# Redesigning a minibinder against a DUF3244 protein

The surface covered by the starting binder is a largely hydrophobic helix at the N-terminus of the target, a DUF3244 domain-containing protein from Bacteroidaceae. The binder has three helices and 86 residues.

Target sequence: MKTKLITLLCVLMSISFCFAQSKDEIEMIKVIKQEGNVVPSSLMEEPRAFLHQPWLSVSLPESKEAVISVQNQLNGRIVYQQAYFHVQGMMIDLSGMPAGTYQLRIEMDGTVYTGTFRL

Starting binder: DPLAEAIRLLGEVMQAPPGPREYDLMIRIYRIMIRELERLRREFDAGDPNDPDNQMMRRIVAAMLRIAREELREAQEMRRIALANQ

Backbone model:
Amino acid sequence: MKTKLITLLCVLMSISFCFAQSKDEIEMIKVIKQEGNVVPSSLMEEPRAFLHQPWLSVSLPESKEAVISVQNQLNGRIVYQQAYFHVQGMMIDLSGMPAGTYQLRIEMDGTVYTGTFRL
Amino acid sequence: DPLAEAIRLLGEVMQAPPGPREYDLMIRIYRIMIRELERLRREFDAGDPNDPDNQMMRRIVAAMLRIAREELREAQEMRRIALANQ
């Protein structure tokens, strides 16, 4: 009786934790710069990004060169821009930035990914 | 925080002597869990119906709801019996 209660509660906590982490994920939209070539999306893994205030976490599908920028959408100001070389993940400190809507831009391999998040 | 409340109540269950109080606490925990499972079911139902991970989560939540509701009914019956035997 108590064993079933503990088991169900543990499983529920595990599901809730995993679901809460997926809600922190920034939805990234692929923007392909057209050069007349078609790249099947099923052959490319996409970068992922997560907001855990004040930290913005970016995970690349493999160790690559990437340019990452963050822009305040209200005033258009770029508040962060950094080129990364041979990295697969990075953490960006967004402390001190005003509340508002921001755009994350990840450029890698000629492909641009954008996502919107709020602070 | 519903799950934090459920964890707090679990601590009380583990220390409660056998009797109606123990079942009262268990009933409260199951009600919290059912409410949270119903919320999660709605969240997964709003997700991509063709995503295999979403399909699996929906099945797990449905099974957990069925079990939790059955255990709640059992805890309520055990409470009724315990009160009758006082």

Every structure and outcome here is computed, with no assay behind it. Each step mutates the parent, meaning the best binder so far.

## Along the target helix

Step 1 changes Leu10 to Val in helix 1 and Ala68 to Tyr in helix 3. Leu10 rests against target Ile6, and Ala68 grazes target Leu8. Is predicted binding tighter, looser or the same? Looser. The variant has no reliable placement, so contacts cannot explain the loss. The parent stays.

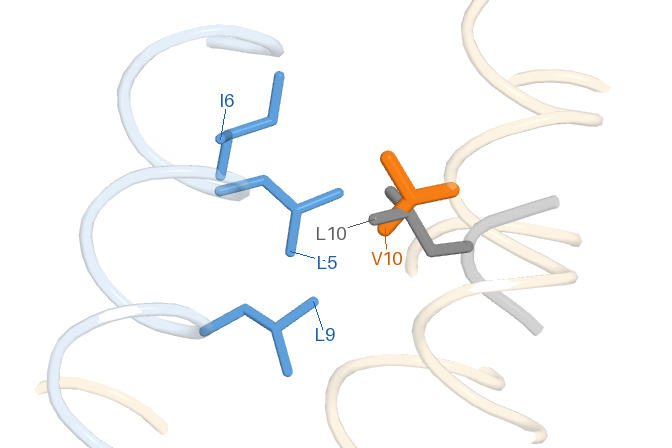
Leu10 to Val near target Leu5, Ile6 and Leu9, with the old side chain gray, the new one orange and target residues blue. Each close-up shows one of several predicted models, with close polar atoms joined by dashes; only those that persist from model to model count as bonds in the text.

Step 2 changes Glu43 to Gln in helix 2 and Arg79 to Leu in helix 3. Glu43 touches target Phe19 and forms a salt bridge with target Lys23, while Arg79 has no steady partner. Does this weaken predicted binding? No, it looks unaffected. Gln43 only skims target Phe19 and Leu79 stays free, suggesting that the salt bridge is dispensable. Neither mutation is kept.

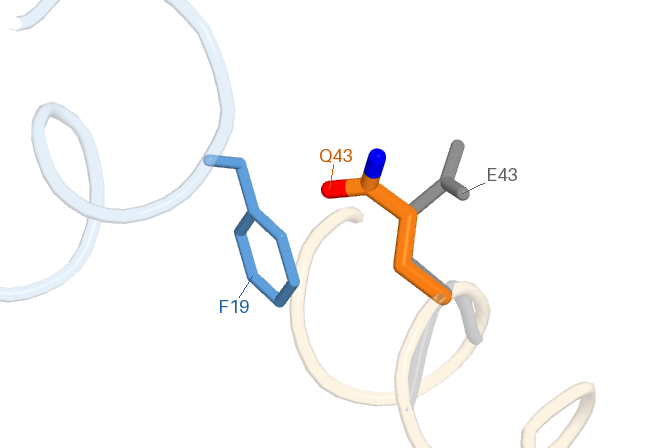
Glu43 to Gln beside target Phe19.

## Helix 3 and the loop before it

Step 3 changes Met56 to Lys, at a helix 3 position without lasting target contact. How does predicted affinity compare with the parent's? It matches closely. Lys56 finds no partner either, and contacts shift elsewhere to no net benefit. Met56 stays.

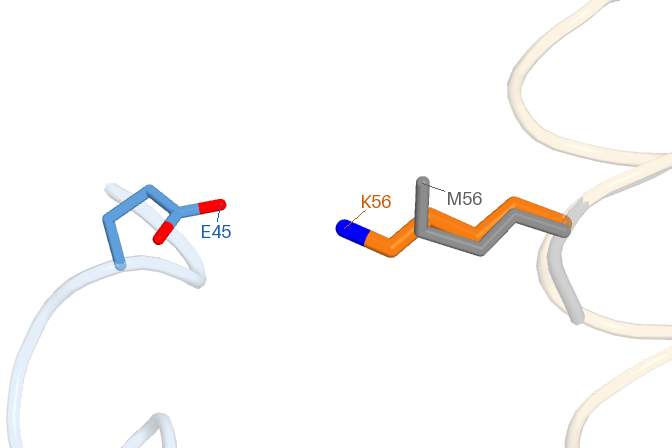
Met56 to Lys, shown with target Glu45.

Step 4 changes Asp53 to Phe near the start of helix 3, where the aspartate holds nothing on the target. Tighter, looser or the same? The prediction is far tighter. Phe53 lies against target His52, Trp55 and Met91, and its backbone hydrogen-bonds to target Ser57. The preceding loop engages too: binder Asp48 meets target Arg48 and Phe50, and the backbone of binder Asn50 bonds to target Ser59.

These target residues lie on β-strands, so the binder now covers a second surface. The ring probably anchors it by burying aromatic and sulfur-bearing side chains that a carboxylate suits poorly. This becomes the parent.

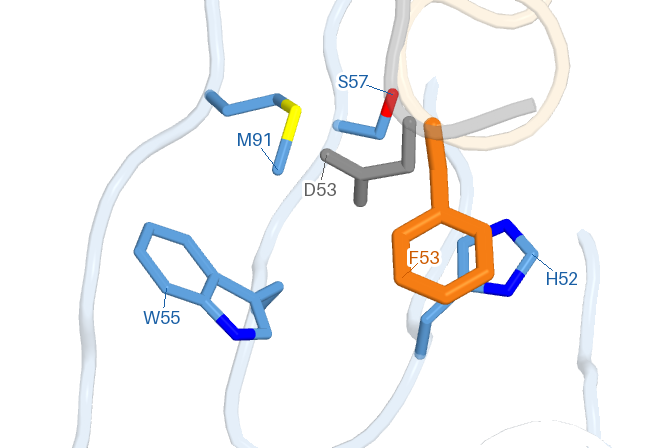
Asp53 to Phe among target His52, Trp55, Ser57 and Met91.

Step 5 changes Pro52 to Met, replacing a ring that sits against target Val58 and Gly89. Is binding expected to weaken? Yes. Met52 touches target Met91 and makes a backbone hydrogen bond to target Ser57, but the proline's contacts go, as do some distant ones with target Met1. Proline's compact rigidity probably suits this helix start better, and it stays.

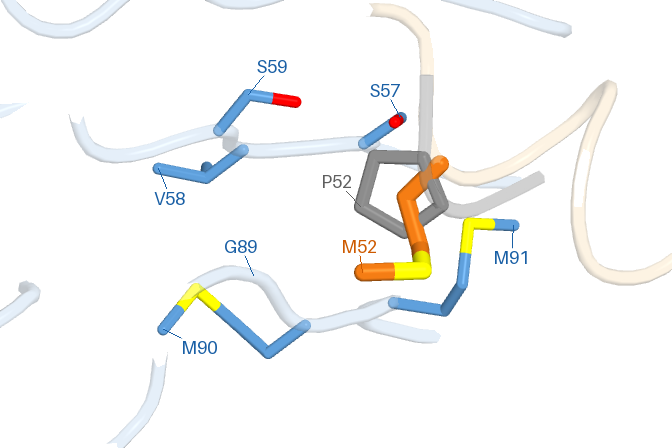
Pro52 to Met near target Ser57, Val58, Ser59, Gly89, Met90 and Met91.

Step 6 changes Asp51 to Tyr in the loop. Asp51 touches target Phe50 and His52 and hydrogen-bonds to target His52 and Ser57. Where does predicted affinity stand against the parent's? It falls far short. Tyr51 merely brushes target Lys23, and neighboring binder residues lose strand contacts. A bulky ring apparently cannot replace this short hydrogen-bond acceptor, so Asp51 remains.

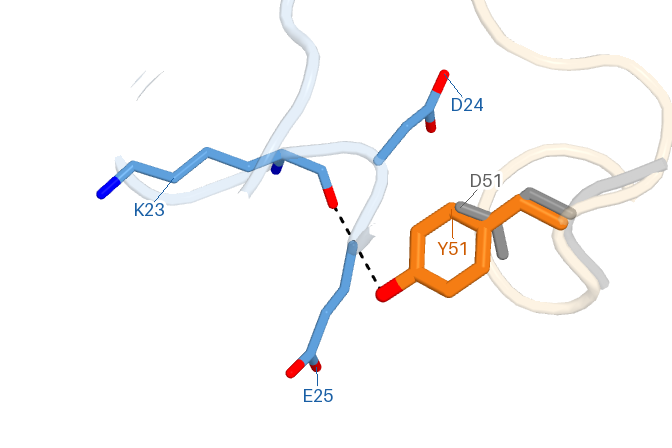
Asp51 to Tyr, shown with target Lys23, Asp24 and Glu25.

## Helix 2 and the connecting loops

Step 7 changes Met33 to Phe and Phe44 to Tyr in helix 2. Met33 meets target Leu8, Leu9 and Leu12, and Phe44 meets target Ile15 and Phe19. What is the computed verdict on binding? About the same. Phe33 adds target Leu5, while Tyr44 keeps only target Phe19. The leucine-rich face seems to accept either hydrophobic shape at 33. The parent stays.

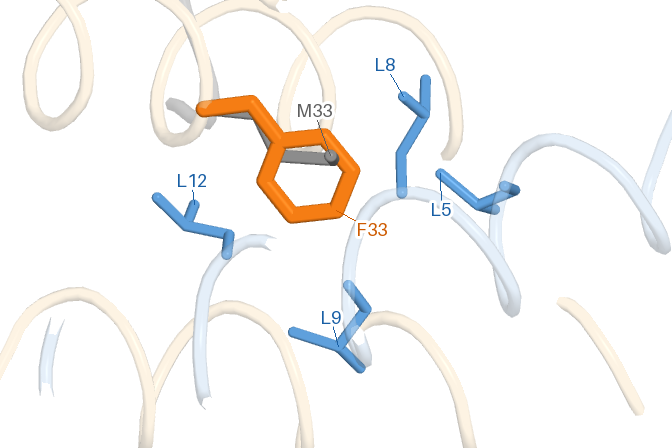
Met33 to Phe against target Leu5, Leu8, Leu9 and Leu12.

Step 8 changes Asp48 to Lys and Pro52 to Lys. Asp48 pairs with target Arg48 and touches target Phe50, while Pro52 contacts target Val58 and Gly89. Does predicted binding suffer? Yes, greatly. Lys48 only grazes target Glu27, Lys52 has no steady partner, and the residues between them lose strand contacts. Repulsion from target Arg48, loss of the proline, or both could be responsible. The pair is dropped.

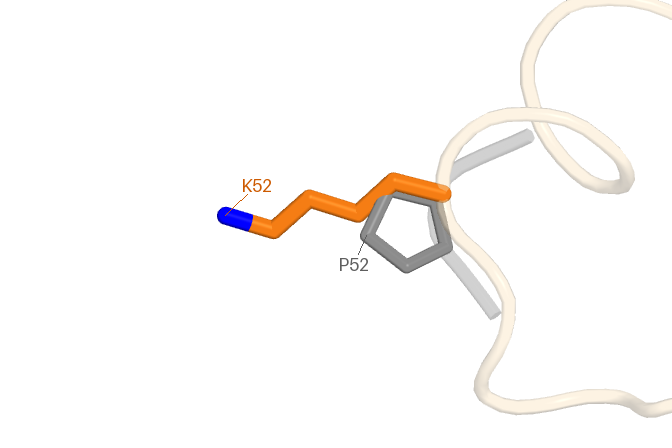
Pro52 to Lys, with no target residue close enough to draw.

Step 9 changes Asp48 to Glu and Ala68 to Thr. The aspartate meets target Arg48 and Phe50, and the alanine just reaches target Leu8. How does the variant compare in predicted affinity? It outperforms the parent. Glu48 keeps the salt bridge and the ring contact, and now also lies against the arginine. Thr68 remains marginal. The extra reach at 48 may help, though the mutations are not separated. Both carry forward.

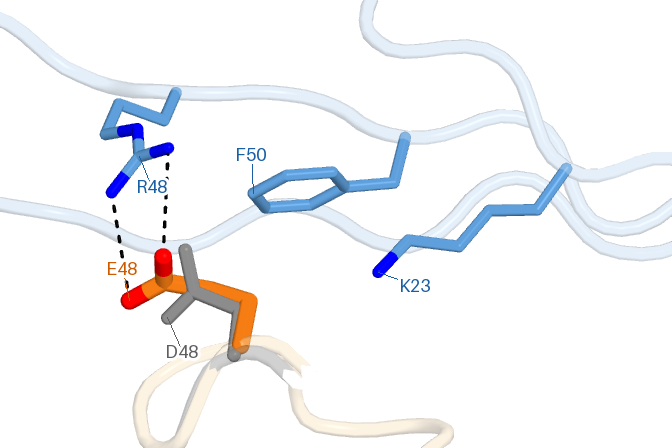
Asp48 to Glu near target Lys23, Arg48 and Phe50.

Step 10 changes Ala16 to Gln in the loop after helix 1, where alanine lightly touches target Lys2. Is modelled binding tighter, looser or the same? Essentially the same. Gln16 hydrogen-bonds to that lysine through the backbone, perhaps too exposed a bond to matter. Ala16 stays.

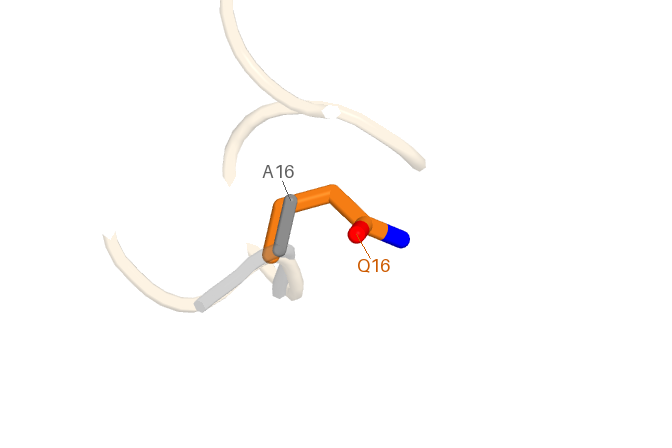
Ala16 to Gln, with no target residue in drawing range.

## Across the helix and strand surfaces

Step 11 changes Phe44 to Leu and Phe53 to Ala. Phe44 contacts target Phe19, while Phe53 touches target His52 and bonds through its backbone to target Ser57. Does this weaken predicted binding? Yes, by a lot. Leu44 still reaches target Phe19, but Ala53 disengages and binder Glu48 loses its strand partners. Removing the ring at 53 is the likelier cause, given step 4. The parent stays.

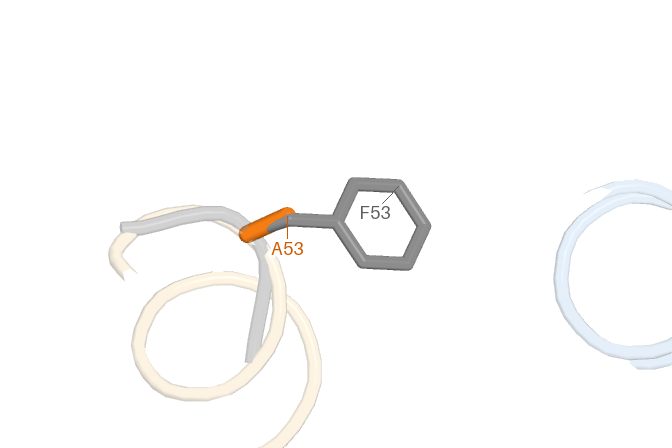
Phe53 to Ala, with no target residue near enough to show.

Step 12 changes Tyr30 to Met in helix 2 and Glu71 to Pro in helix 3. Tyr30 touches target Leu5, and Glu71 forms a salt bridge with target Lys4. How does expected affinity compare? It falls short of the parent's. Both new residues touch the same partners, but the salt bridge is gone. A mid-helix proline also removes a backbone hydrogen bond and may distort the binder. Neither is kept.

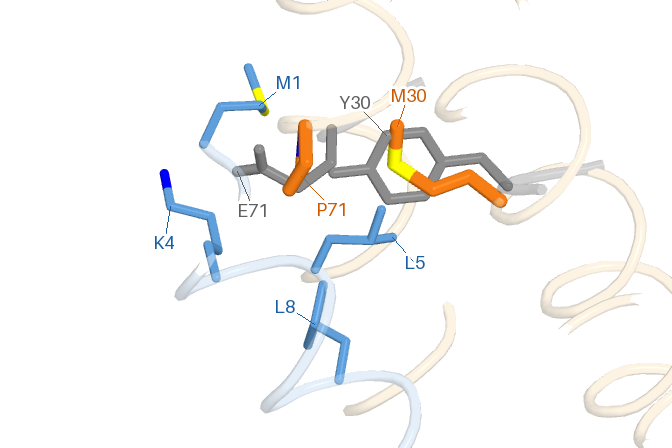
Glu71 to Pro and Tyr30 to Met near target Met1, Lys4, Leu5 and Leu8.

Step 13 changes Glu22 to Tyr and Leu40 to Val in helix 2. Glu22 pairs with target Lys2, and Leu40 covers target Ile15 and Phe19. What is the predicted verdict? Far looser. The binder docks differently, with Tyr22 at target His52 and Val40 at target Lys4. Losing a charge pair and shortening a hydrophobic contact could each unsettle the original arrangement. The parent stays.

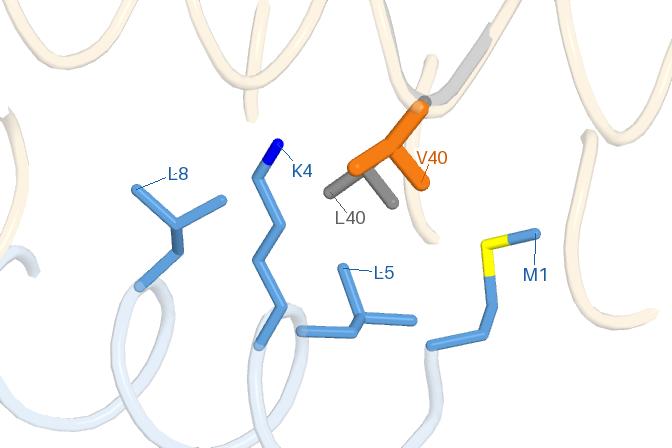
Leu40 to Val, shown with target Met1, Lys4, Leu5 and Leu8.

Step 14 changes Glu48 to Asp and Phe53 to Asp. Glu48 holds target Arg48 and Phe50, and Phe53 holds target His52 and Ser57. Is predicted binding weakened? Yes, severely. Neither aspartate keeps a steady contact, and the loop between them loses hydrogen bonds. Asp48 engages the target in step 4 when Phe53 is present, which points to position 53. The variant is dropped.

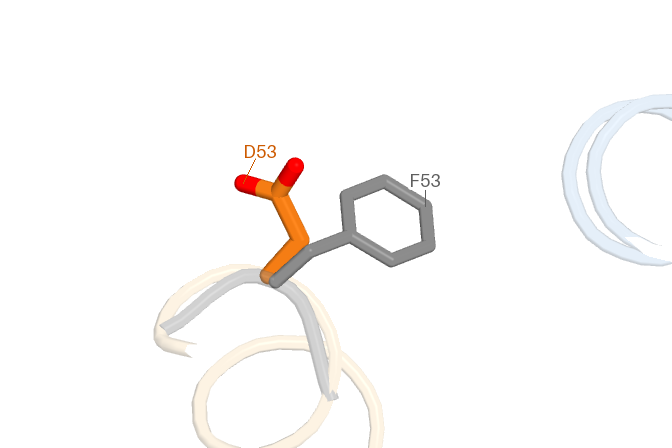
Phe53 to Asp, with no target residue close enough to appear.

Step 15 changes Val13 to Leu in helix 1 and Tyr30 to Asn. Val13 touches target Lys2 and bonds to it through the backbone, while Tyr30 meets target Leu5. How does computed affinity compare with the parent's? It is about level. Leu13 keeps the contact without the bond, and Asn30 scarcely reaches target Leu5. Binder Met33 now touches that leucine, perhaps compensating. The parent stays.

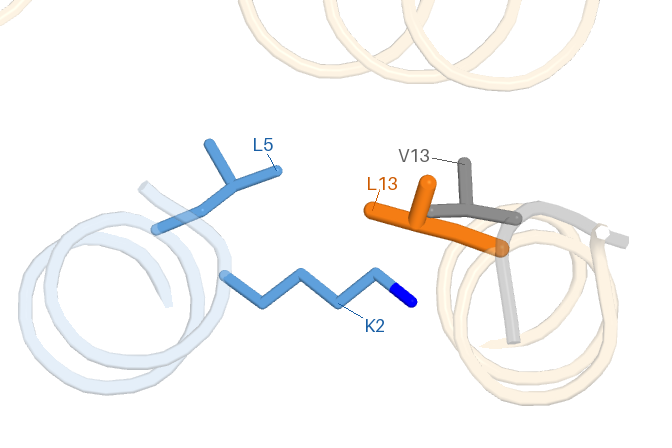
Val13 to Leu beside target Lys2 and Leu5.

Step 16 changes Ala6 to Tyr in helix 1 and Ile60 to Ser in helix 3. They contact target Leu9 and Ile15, respectively. Tighter, looser or the same? Predicted binding is about the same. Tyr6 extends to target Leu12, while Ser60 nearly loses target Ile15, so a gain may offset a loss. Neither carries forward.

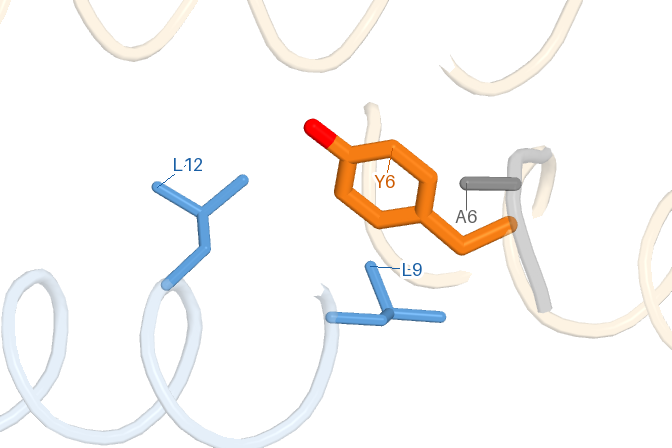
Ala6 to Tyr against target Leu9 and Leu12.

Step 17 changes Phe53 to Glu and Glu71 to Asn. Phe53 engages target His52 and Ser57, and Glu71 pairs with target Lys4. Does predicted binding weaken? Yes, sharply. No dependable complex emerges, so there are no contacts to interpret, though the result fits the other losses of Phe53. The parent stays.

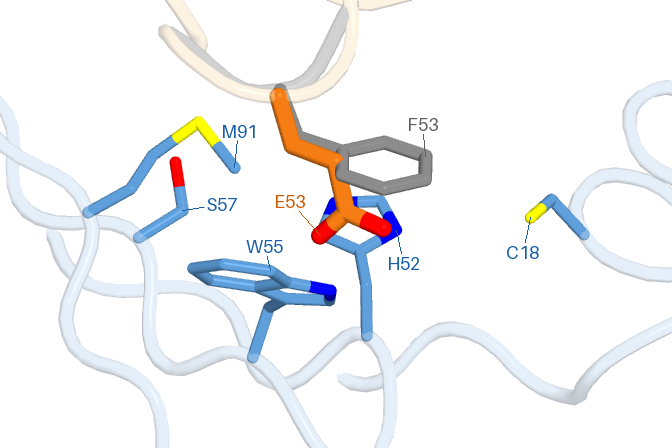
Phe53 to Glu, overlaid on the parent's pose near target Cys18, His52, Trp55, Ser57 and Met91.

Step 18 changes Phe44 to Ala and Glu48 to Tyr. Phe44 touches target Phe19, while Glu48 meets target Phe50 and forms a salt bridge with target Arg48. How does predicted affinity compare? It exceeds the parent's. Ala44 still touches target Phe19, which binder Met57 now reaches too. Tyr48 lies against both target Arg48 and Phe50, where aromatic and cation–π interactions could replace the salt bridge. Neither mutation can take sole credit, and both carry forward.

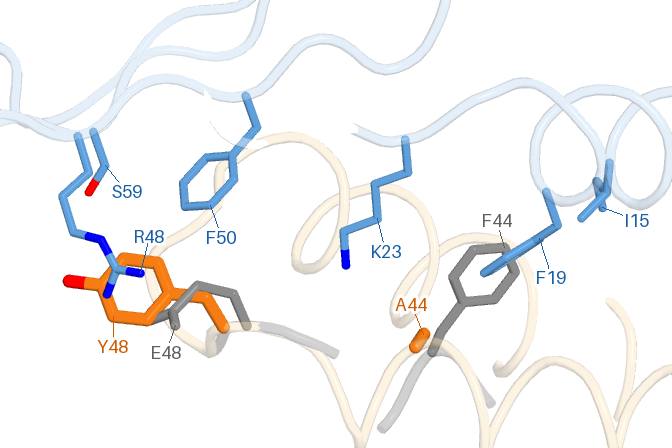
Glu48 to Tyr and Phe44 to Ala near target Ile15, Phe19, Lys23, Arg48, Phe50 and Ser59.

Step 19 changes Glu36 to Phe in helix 2 and Ala75 to Arg in helix 3. They only brush target Leu12 and Met1, respectively. What is the verdict on predicted binding? About the same. Phe36 covers target Leu12 and Ser16, and Arg75 contacts target Met1 as binder Glu74 lets go. These added contacts bring no evident benefit, and the parent stays.

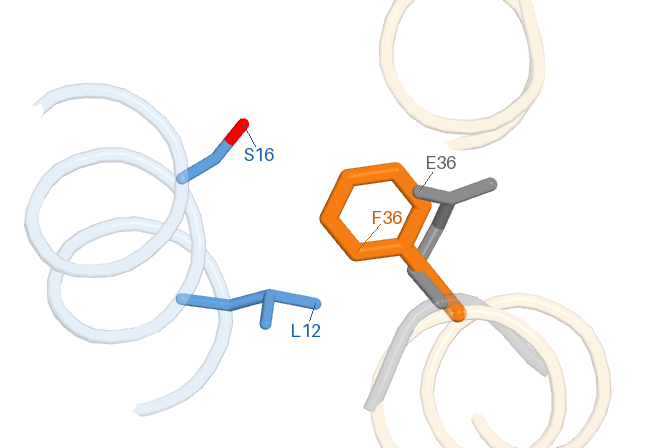
Glu36 to Phe beside target Leu12 and Ser16.

## The whole interface

The best design comes from step 18 and carries Phe44 to Ala, Asp48 to Tyr, Asp53 to Phe and Ala68 to Thr. It is predicted to bind far better than the starting binder, with a confidently modelled interface.

Final binder: DPLAEAIRLLGEVMQAPPGPREYDLMIRIYRIMIRELERLRREADAGYPNDPFNQMMRRIVAAMLRITREELREAQEMRRIALANQ

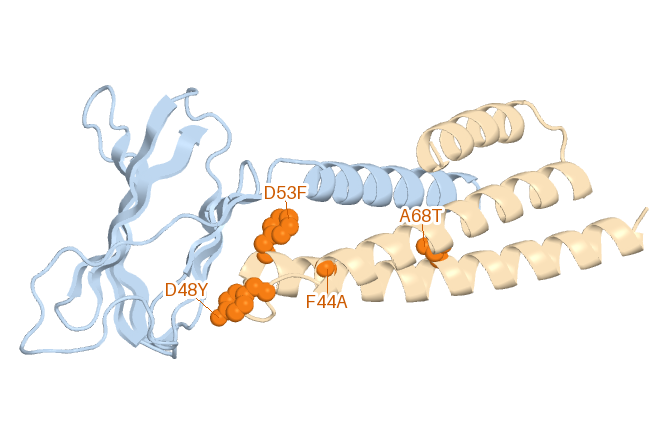
The final complex, with the target pale blue, the binder pale orange and side chains that differ from the start as orange spheres.

The predictions favor a binder that covers both the target's helix and its strands. On the strands, they favor Phe53 against target His52, Trp55 and Met91, supported by rigid Pro52 and hydrogen-bonding Asp51. Position 48 suits a side chain long enough to lie against target Arg48 and Phe50, with tyrosine faring best when paired with Ala44.

Along the helix, the favored design keeps hydrophobic residues at binder positions 10, 26, 33, 37, 40 and 64, with Glu22 and Glu71 opposite target Lys2 and Lys4. Extra bulk there shows no clear predicted gain. The predictions disfavor small or acidic residues at 53, tyrosine at 51 and replacement of Pro52. With less certainty, since these come in pairs, they also disfavor lysine at 48, proline at 71 and shortening Leu10 or Leu40.